The target is a protein of the MSMEG_6728 family, 135 residues long as used here and possibly one domain of the full protein. The binder is an 82-residue minibinder. Every structure and every verdict on binding below is computed from predicted complexes; none is measured.

Target sequence: MQTFLPYADVIESLRVLDSRRLGKQRVEAHQILNILLGRTDTKGWRTHPAVKMWKGYTNALKKYFNESLIEWTSRGYKNNMKFEKIRGKIVFPVWFGDEGFHSAHRGNLLRKNKKFYSQFGWKDSPNLSYVWPKR
Starting binder sequence: HESDESDEAALKRMLREKPNFARAIINSIYVEYPGFGEGSISEKRKAIISFARKRGFFRFARVISRVSDEALEEFIRIARSI

The predicted pose of the binder on its target:
Amino acid sequence: MQTFLPYADVIESLRVLDSRRLGKQRVEAHQILNILLGRTDTKGWRTHPAVKMWKGYTNALKKYFNESLIEWTSRGYKNNMKFEKIRGKIVFPVWFGDEGFHSAHRGNLLRKNKKFYSQFGWKDSPNLSYVWPKR
Amino acid sequence: HESDESDEAALKRMLREKPNFARAIINSIYVEYPGFGEGSISEKRKAIISFARKRGFFRFARVISRVSDEALEEFIRIARSI
């Protein structure tokens, strides 16, 4: 369960994802939302780092999810997932905009598919692990 | 071939060839912008153009800016229903 953010911008981050990563992000972002909003009986997933990093920021995660559906369909793919209603302000977590966080995500993407991601001119180290912010 | 197509024909082609994208745009606007459905057609046009430009959908934004009110109302109605 991951939410790739190569940039401090949700739309730009999703626009650069290869279609395999983008397809997974739609599903995984929805899974995190379902856990945080109490829509599932999955008690074990509440301690997962991906769930913890979005705790208290469900409107921001809804934004990420909805934008993933827009990008997905702009590429011509079919979508049966329902858009999330956002009520109130969208506040992003403190790790959003941290260059170390976004650099680690670019490095991880380069490791997963260097041929595809080399087109963006990223200089980040592909040896970085996926960063799990403590908050 | 696209240079001879009217803006209204371009919207109809989008509904035929990219129905999921058309639906995604309109459904997202209804979800994120309360009151969109209550707006005038002029207000709806501005909202769709702003939404599209923010995402780099510049050709679509241009088409939306040029079509008649009637064509835009029909586009919204169909995209919402599919």

The site on the target combines two helical stretches with a loop region. The helices contribute I11, E12 and R15 from one stretch and N66, E67, I70, T73 and S74 from another; the loops add G76, Y77, K78, F83, E84, K85 and I86. So greasy patches at I11, I70, F83 and I86 lie among charged and polar residues. The starting binder meets this surface mainly with its second helix (N20, F21, A24, S28, E32) and its third (F51, K54, R55), plus F57 in a loop. Each mutant below is built on the best design so far and compared with it.

The first mutant carries N20→L. N20 is on the binder's helix 2, where its small polar side chain rests against the target's T73 and K78. The N20→L variant shows poorer predicted binding, so the starting design remains the best. The model does not settle on a dependable placement for this mutant, so its new contacts cannot be read. A likely reason is that leucine brings grease but no polarity to a spot beside a threonine and a lysine.

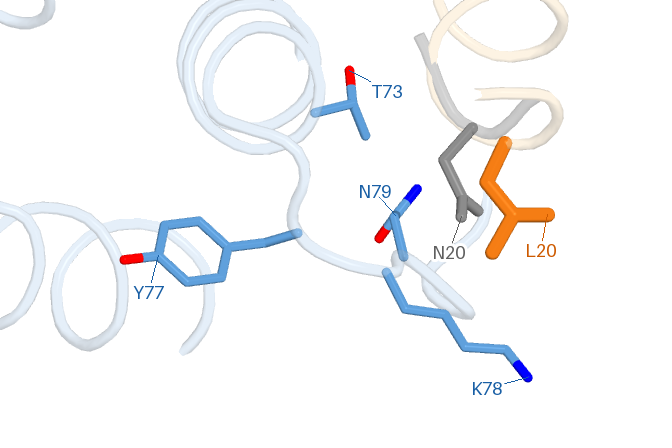
N20→L near the target's T73, Y77, K78 and N79, with the old side chain in gray, the new one in orange and the target's residues in blue. Only one of the repeated predictions is pictured each time, with dashes for its possible hydrogen bonds; the description keeps to bonds found in a majority of the models.

Next comes R55→K, on helix 3. R55 touches the target's I11 and forms a salt bridge with the target's E67, although the target's K63, also positive, is close by. When R55→K is modeled, the complex with the target is predicted to be destabilized, and the best design so far stays as it was. Again there is no trustworthy pose to compare. Lysine keeps the positive charge, so charge alone is probably not enough here; arginine's larger polar head group may matter too.

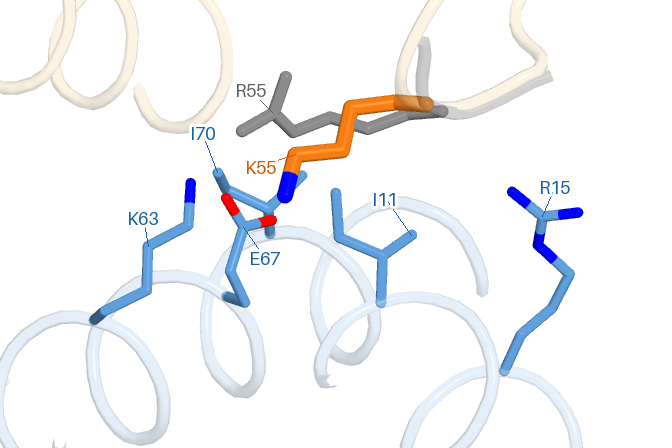
R55→K near the target's I11, R15, K63, E67 and I70.

The same position is then given a large aromatic side chain, R55→W. The residue being replaced is still the arginine that contacts I11 and pairs with E67. R55→W — predicted call: worse. The starting design is still the one to build on. This mutant also lacks a reliable placement, so the reason remains an inference: tryptophan has bulk but no charge, and cannot replace the salt bridge to the target's E67.

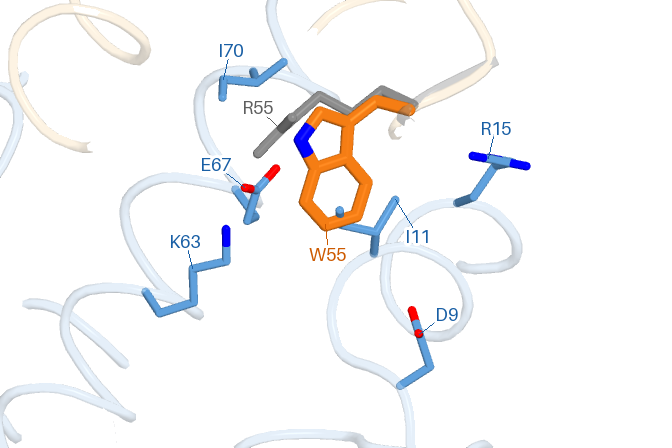
R55→W near the target's D9, I11, R15, K63, E67 and I70.

The next mutant returns to helix 2 with N20→H, replacing the asparagine that rests on the target's T73 and K78. The N20→H variant shows better predicted binding and becomes the best design so far. H20 keeps both contacts and adds N79, including a hydrogen bond from its side chain to the N79 backbone. Elsewhere, the binder's K18 gains a side-chain hydrogen bond to the backbone of the target's S74. Histidine probably suits the spot because it is larger than asparagine yet still polar.

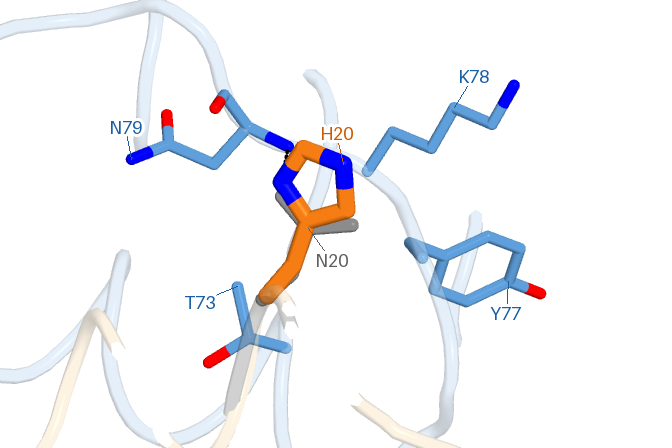
N20→H near the target's T73, Y77, K78 and N79.

E32→Q follows, toward the far end of helix 2. In the best design so far, E32 lies close to the target's E67, negative beside negative; the salt bridge to the target's K63 modeled in the starting design is no longer among its contacts. When E32→Q is modeled, the complex is predicted to be stabilized, and this mutant is carried forward. Q32 itself makes only slight contact with E67, while the binder's R23 gains a side-chain hydrogen bond to the N79 backbone. The plainest explanation is relief of like charge, since glutamine is similar in size but neutral.

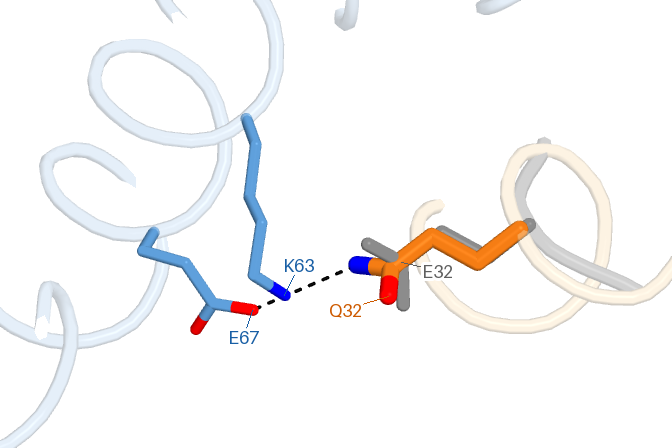
E32→Q near the target's K63 and E67.

Two replacements then arrive together, N27→V/G56→N. N27, on helix 2, only grazes the target's F83; G56, in the loop after helix 3, only grazes the target's R15. N27→V/G56→N — predicted call: far better. The pair becomes the best design so far. V27 now rests firmly against F83, and N56 against R15. The binder's V31 gains contact with E84 and a backbone-to-backbone hydrogen bond with I86, while R23 loses its bond to N79 and R55 loses a backbone hydrogen bond to R15. A greasy valine beside an aromatic ring is a sensible match, but the two replacements are not tested apart, so neither can claim the gain.

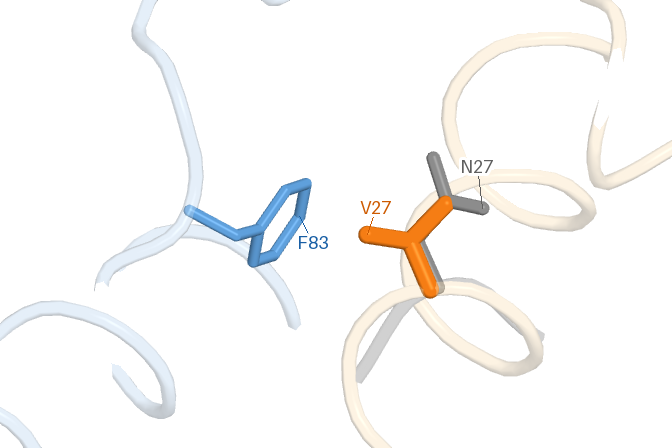
N27→V, from the N27→V/G56→N mutant, near the target's F83.

The next replacement is S28→Y, one residue along helix 2. S28 is a small side chain touching the target's I70. The S28→Y variant shows better predicted binding and is carried forward. Y28 reaches N66, I70 and F83 together. Around it, H20 picks up Y77 but drops its bond to N79, and Q32 now makes side-chain hydrogen bonds to the backbones of E84 and I86. A24 loses its contact with I70, and V31 its contact with E84. Tyrosine's large aromatic ring, with a polar group at its end, plausibly suits a patch that is part greasy and part polar.

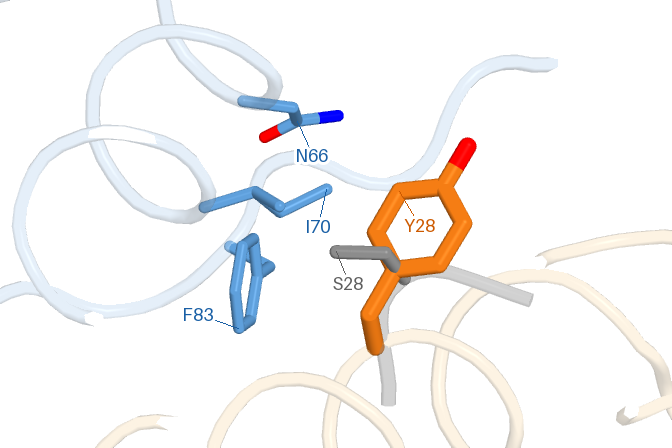
S28→Y near the target's N66, I70 and F83.

F21→L is modeled next. F21, near the start of helix 2, sits against the target's T73 and S74. When F21→L is modeled, the complex is predicted to be essentially unaffected, and the best design so far is kept. L21 holds the same two contacts, though Y28 and R55 both lose theirs with I70. Leucine is also greasy and seems able to fill the same role; why the losses at I70 cost so little is not clear from the contacts.

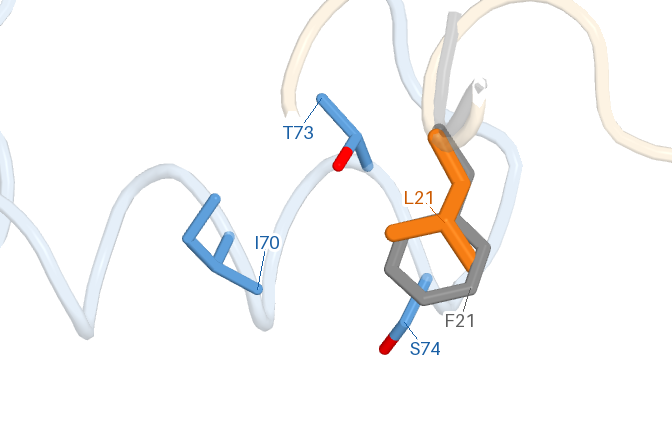
F21→L near the target's I70, T73 and S74.

Position 20 comes up again with H20→Y. In the best design so far, H20 touches the target's T73, Y77 and K78. H20→Y — predicted call: no real difference. The histidine stays. Y20 keeps T73 and K78 but gives up Y77. Both side chains are rings with some polar character, which may be why one stands in for the other.

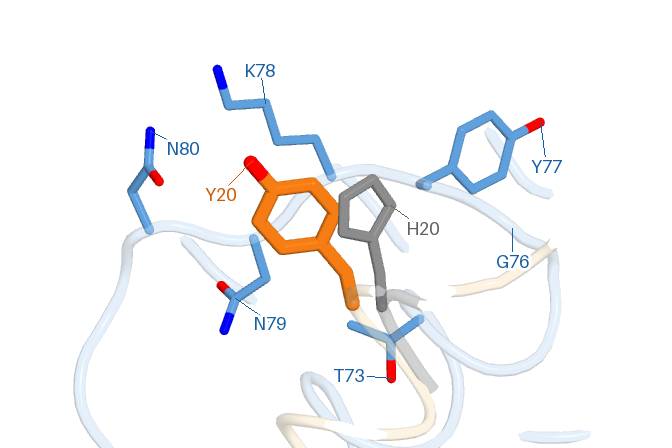
H20→Y near the target's T73, G76, Y77, K78, N79 and N80.

Another mutant trades the tyrosine at 28 for a flexible greasy side chain, Y28→M. Y28 contacts the target's N66, I70 and F83. The Y28→M variant shows far poorer predicted binding, and the best design so far is unchanged. M28 keeps all three contacts and even adds E67, so its own contacts do not explain the drop. The changes lie nearby: Q32 loses its hydrogen bonds to E84 and I86, and H20 regains N79 but loses Y77. Methionine has neither an aromatic ring nor a hydroxyl, and that difference may be what disturbs the surroundings.

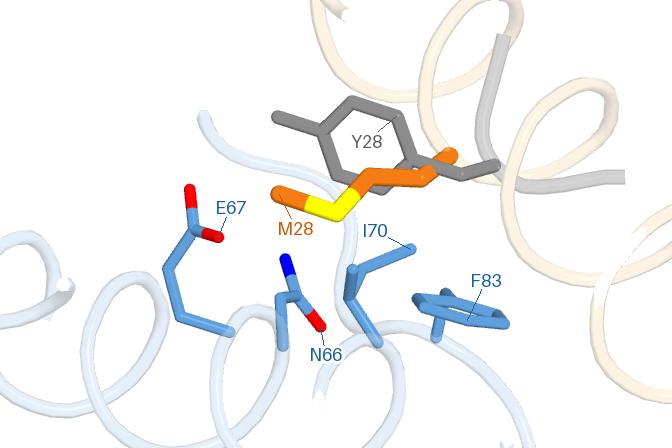
Y28→M near the target's N66, E67, I70 and F83.

The next mutant joins two replacements, F21→L/Q32→Y. F21 rests on the target's T73 and S74, and Q32 hydrogen-bonds to the backbones of E84 and I86. When F21→L/Q32→Y is modeled, the complex is predicted to be strongly destabilized, and nothing is carried forward. L21 keeps its contacts, but Y32 holds no lasting contact with the target; K18 also loses its bond to S74, and R55 its contact with I70. Since F21→L alone makes little difference, suspicion falls on Q32→Y or on the combination. Tyrosine is much bulkier than glutamine and does not recover its hydrogen bonds.

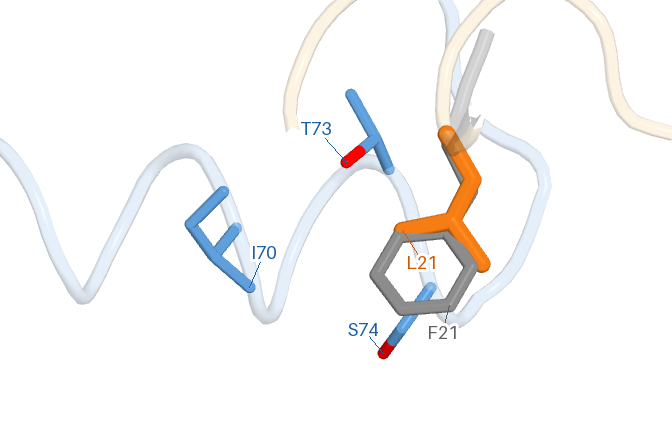
F21→L, from the F21→L/Q32→Y mutant, near the target's I70, T73 and S74.

Attention moves to the middle of helix 2 with A24→K. A24 is a small side chain against the target's T73 and F83. A24→K — predicted call: far worse. The alanine remains. K24 actually gains contacts, reaching N79 and hydrogen-bonding to the M81 backbone, and N56 again touches R15. But V31 loses both F83 and K85, and H20 loses Y77. A long charged side chain probably crowds this spot and pushes its greasy neighbor away.

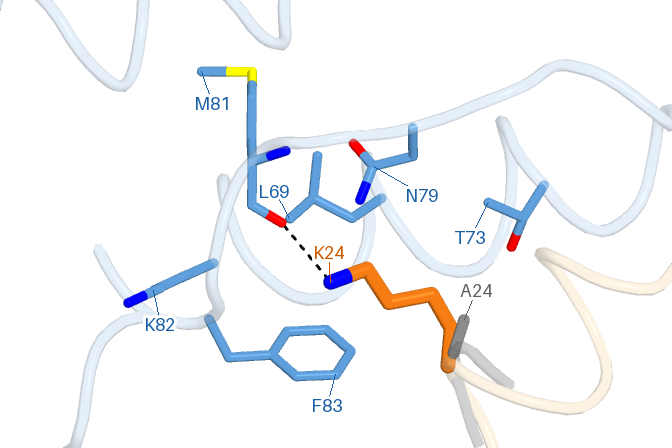
A24→K near the target's L69, T73, N79, M81, K82 and F83.

The same alanine, with the same contacts to T73 and F83, is next replaced by a greasy side chain, A24→L. The A24→L variant shows far poorer predicted binding, and the best design so far stands. No dependable pose emerges, so the new contacts are unknown. Leucine is uncharged, which suggests that size, rather than charge alone, is the difficulty here.

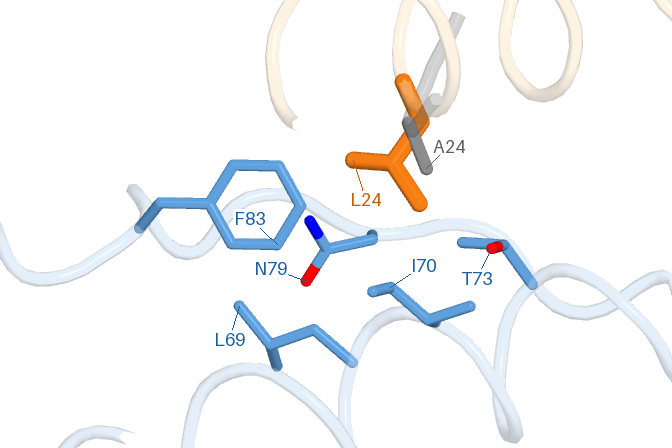
A24→L near the target's L69, I70, T73, N79 and F83.

An aromatic ring is placed there too, A24→F, again giving up alanine's contacts with T73 and F83. When A24→F is modeled, the complex is predicted to be strongly destabilized, so alanine is kept. F24 finds L69, I70 and F83, but T73 is lost, Q32 loses its bond to E84, H20 loses Y77, and R55 loses its backbone hydrogen bond to R15. The larger side chain makes greasy contacts of its own, apparently at the expense of its neighbors.

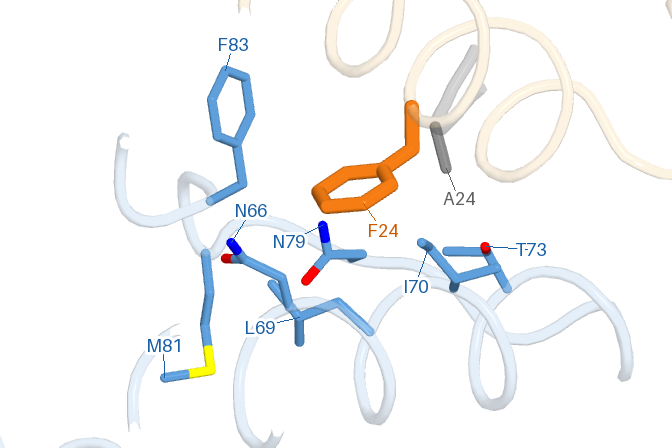
A24→F near the target's N66, L69, I70, T73, N79, M81 and F83.

K18→R lies in the loop just before helix 2, where K18's side chain hydrogen-bonds to the backbone of the target's S74. K18→R — predicted call: about the same. The lysine stays. R18 only skims S74, and R55 loses its contact with I70. Both side chains are long and positive, and the hydrogen bond to S74 seems to contribute little on its own.

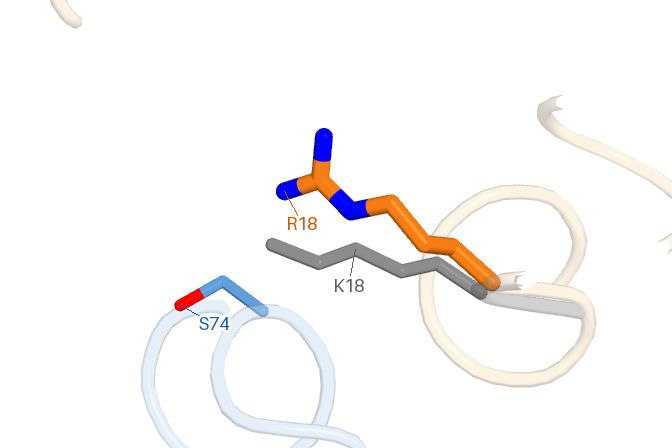
K18→R near the target's S74.

The last mutant is F51→L, on helix 3. F51 rests on the target's I70. The F51→L variant shows poorer predicted binding, and the best design so far is not replaced. L51 has no lasting contact with the target, and R55 again sits near the like-charged K63. Leucine is greasy but smaller and not aromatic, so it probably fails to fill the space against I70.

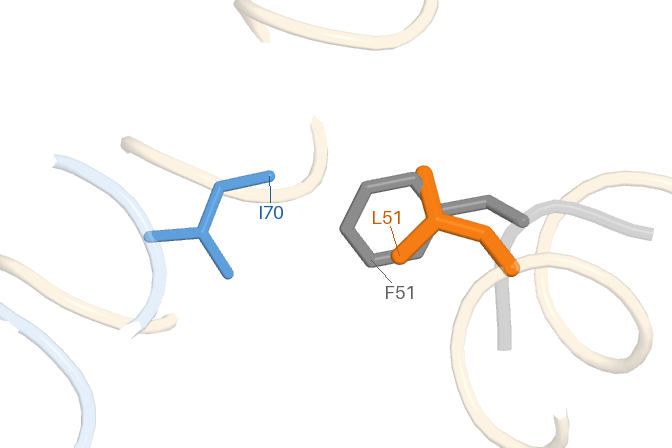
F51→L near the target's I70.

The best design overall is therefore the S28→Y mutant, which carries N20→H, N27→V, S28→Y, E32→Q and G56→N relative to the start. It is predicted to bind far better than the starting design, with a confidently modeled interface.

Final binder sequence: HESDESDEAALKRMLREKPHFARAIIVYIYVQYPGFGEGSISEKRKAIISFARKRNFFRFARVISRVSDEALEEFIRIARSI

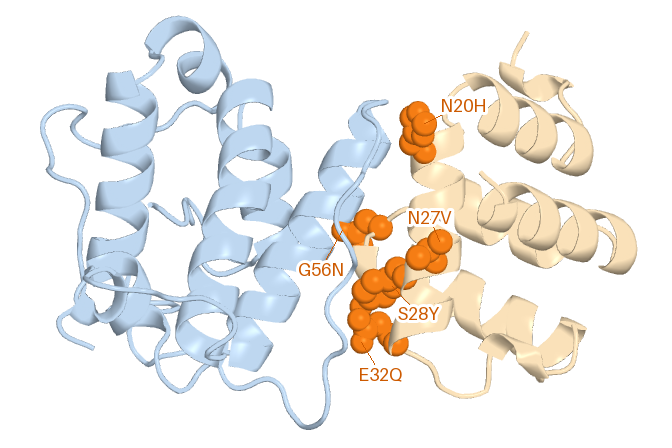
The whole final complex, with the target in pale blue, the binder in pale orange and the side chains that differ from the start as orange spheres.

What the predictions favor on this target is a helix 2 that changes character along its length. Position 20, facing T73 and K78, favors a polar ring: histidine improves on asparagine, tyrosine does about as well as histidine, and leucine is worse than asparagine. Position 21 needs a greasy side chain against T73 and S74, and either phenylalanine or leucine appears to serve. Position 24 should stay small, since lysine, leucine and phenylalanine all fare far worse than alanine, even where they gain contacts. Position 28 favors tyrosine against N66, I70 and F83, over both serine and methionine. Position 32 favors a neutral polar side chain: glutamine improves on glutamate near E67 and later bonds to the backbones of E84 and I86, while tyrosine looks unsuitable, though it is tried only alongside F21→L.

Valine at 27 looks well matched to F83, but its benefit cannot be separated from that of asparagine at 56. On helix 3, position 51 favors phenylalanine on I70, and position 55 favors arginine, with its salt bridge to E67, over lysine or tryptophan. Position 18 tolerates either lysine or arginine. The main things to avoid are bulk at position 24, negative charge beside E67, and judging a replacement by its own contacts alone: several mutants keep or gain contacts at the changed position while their neighbors lose them, and are still predicted to bind far less well.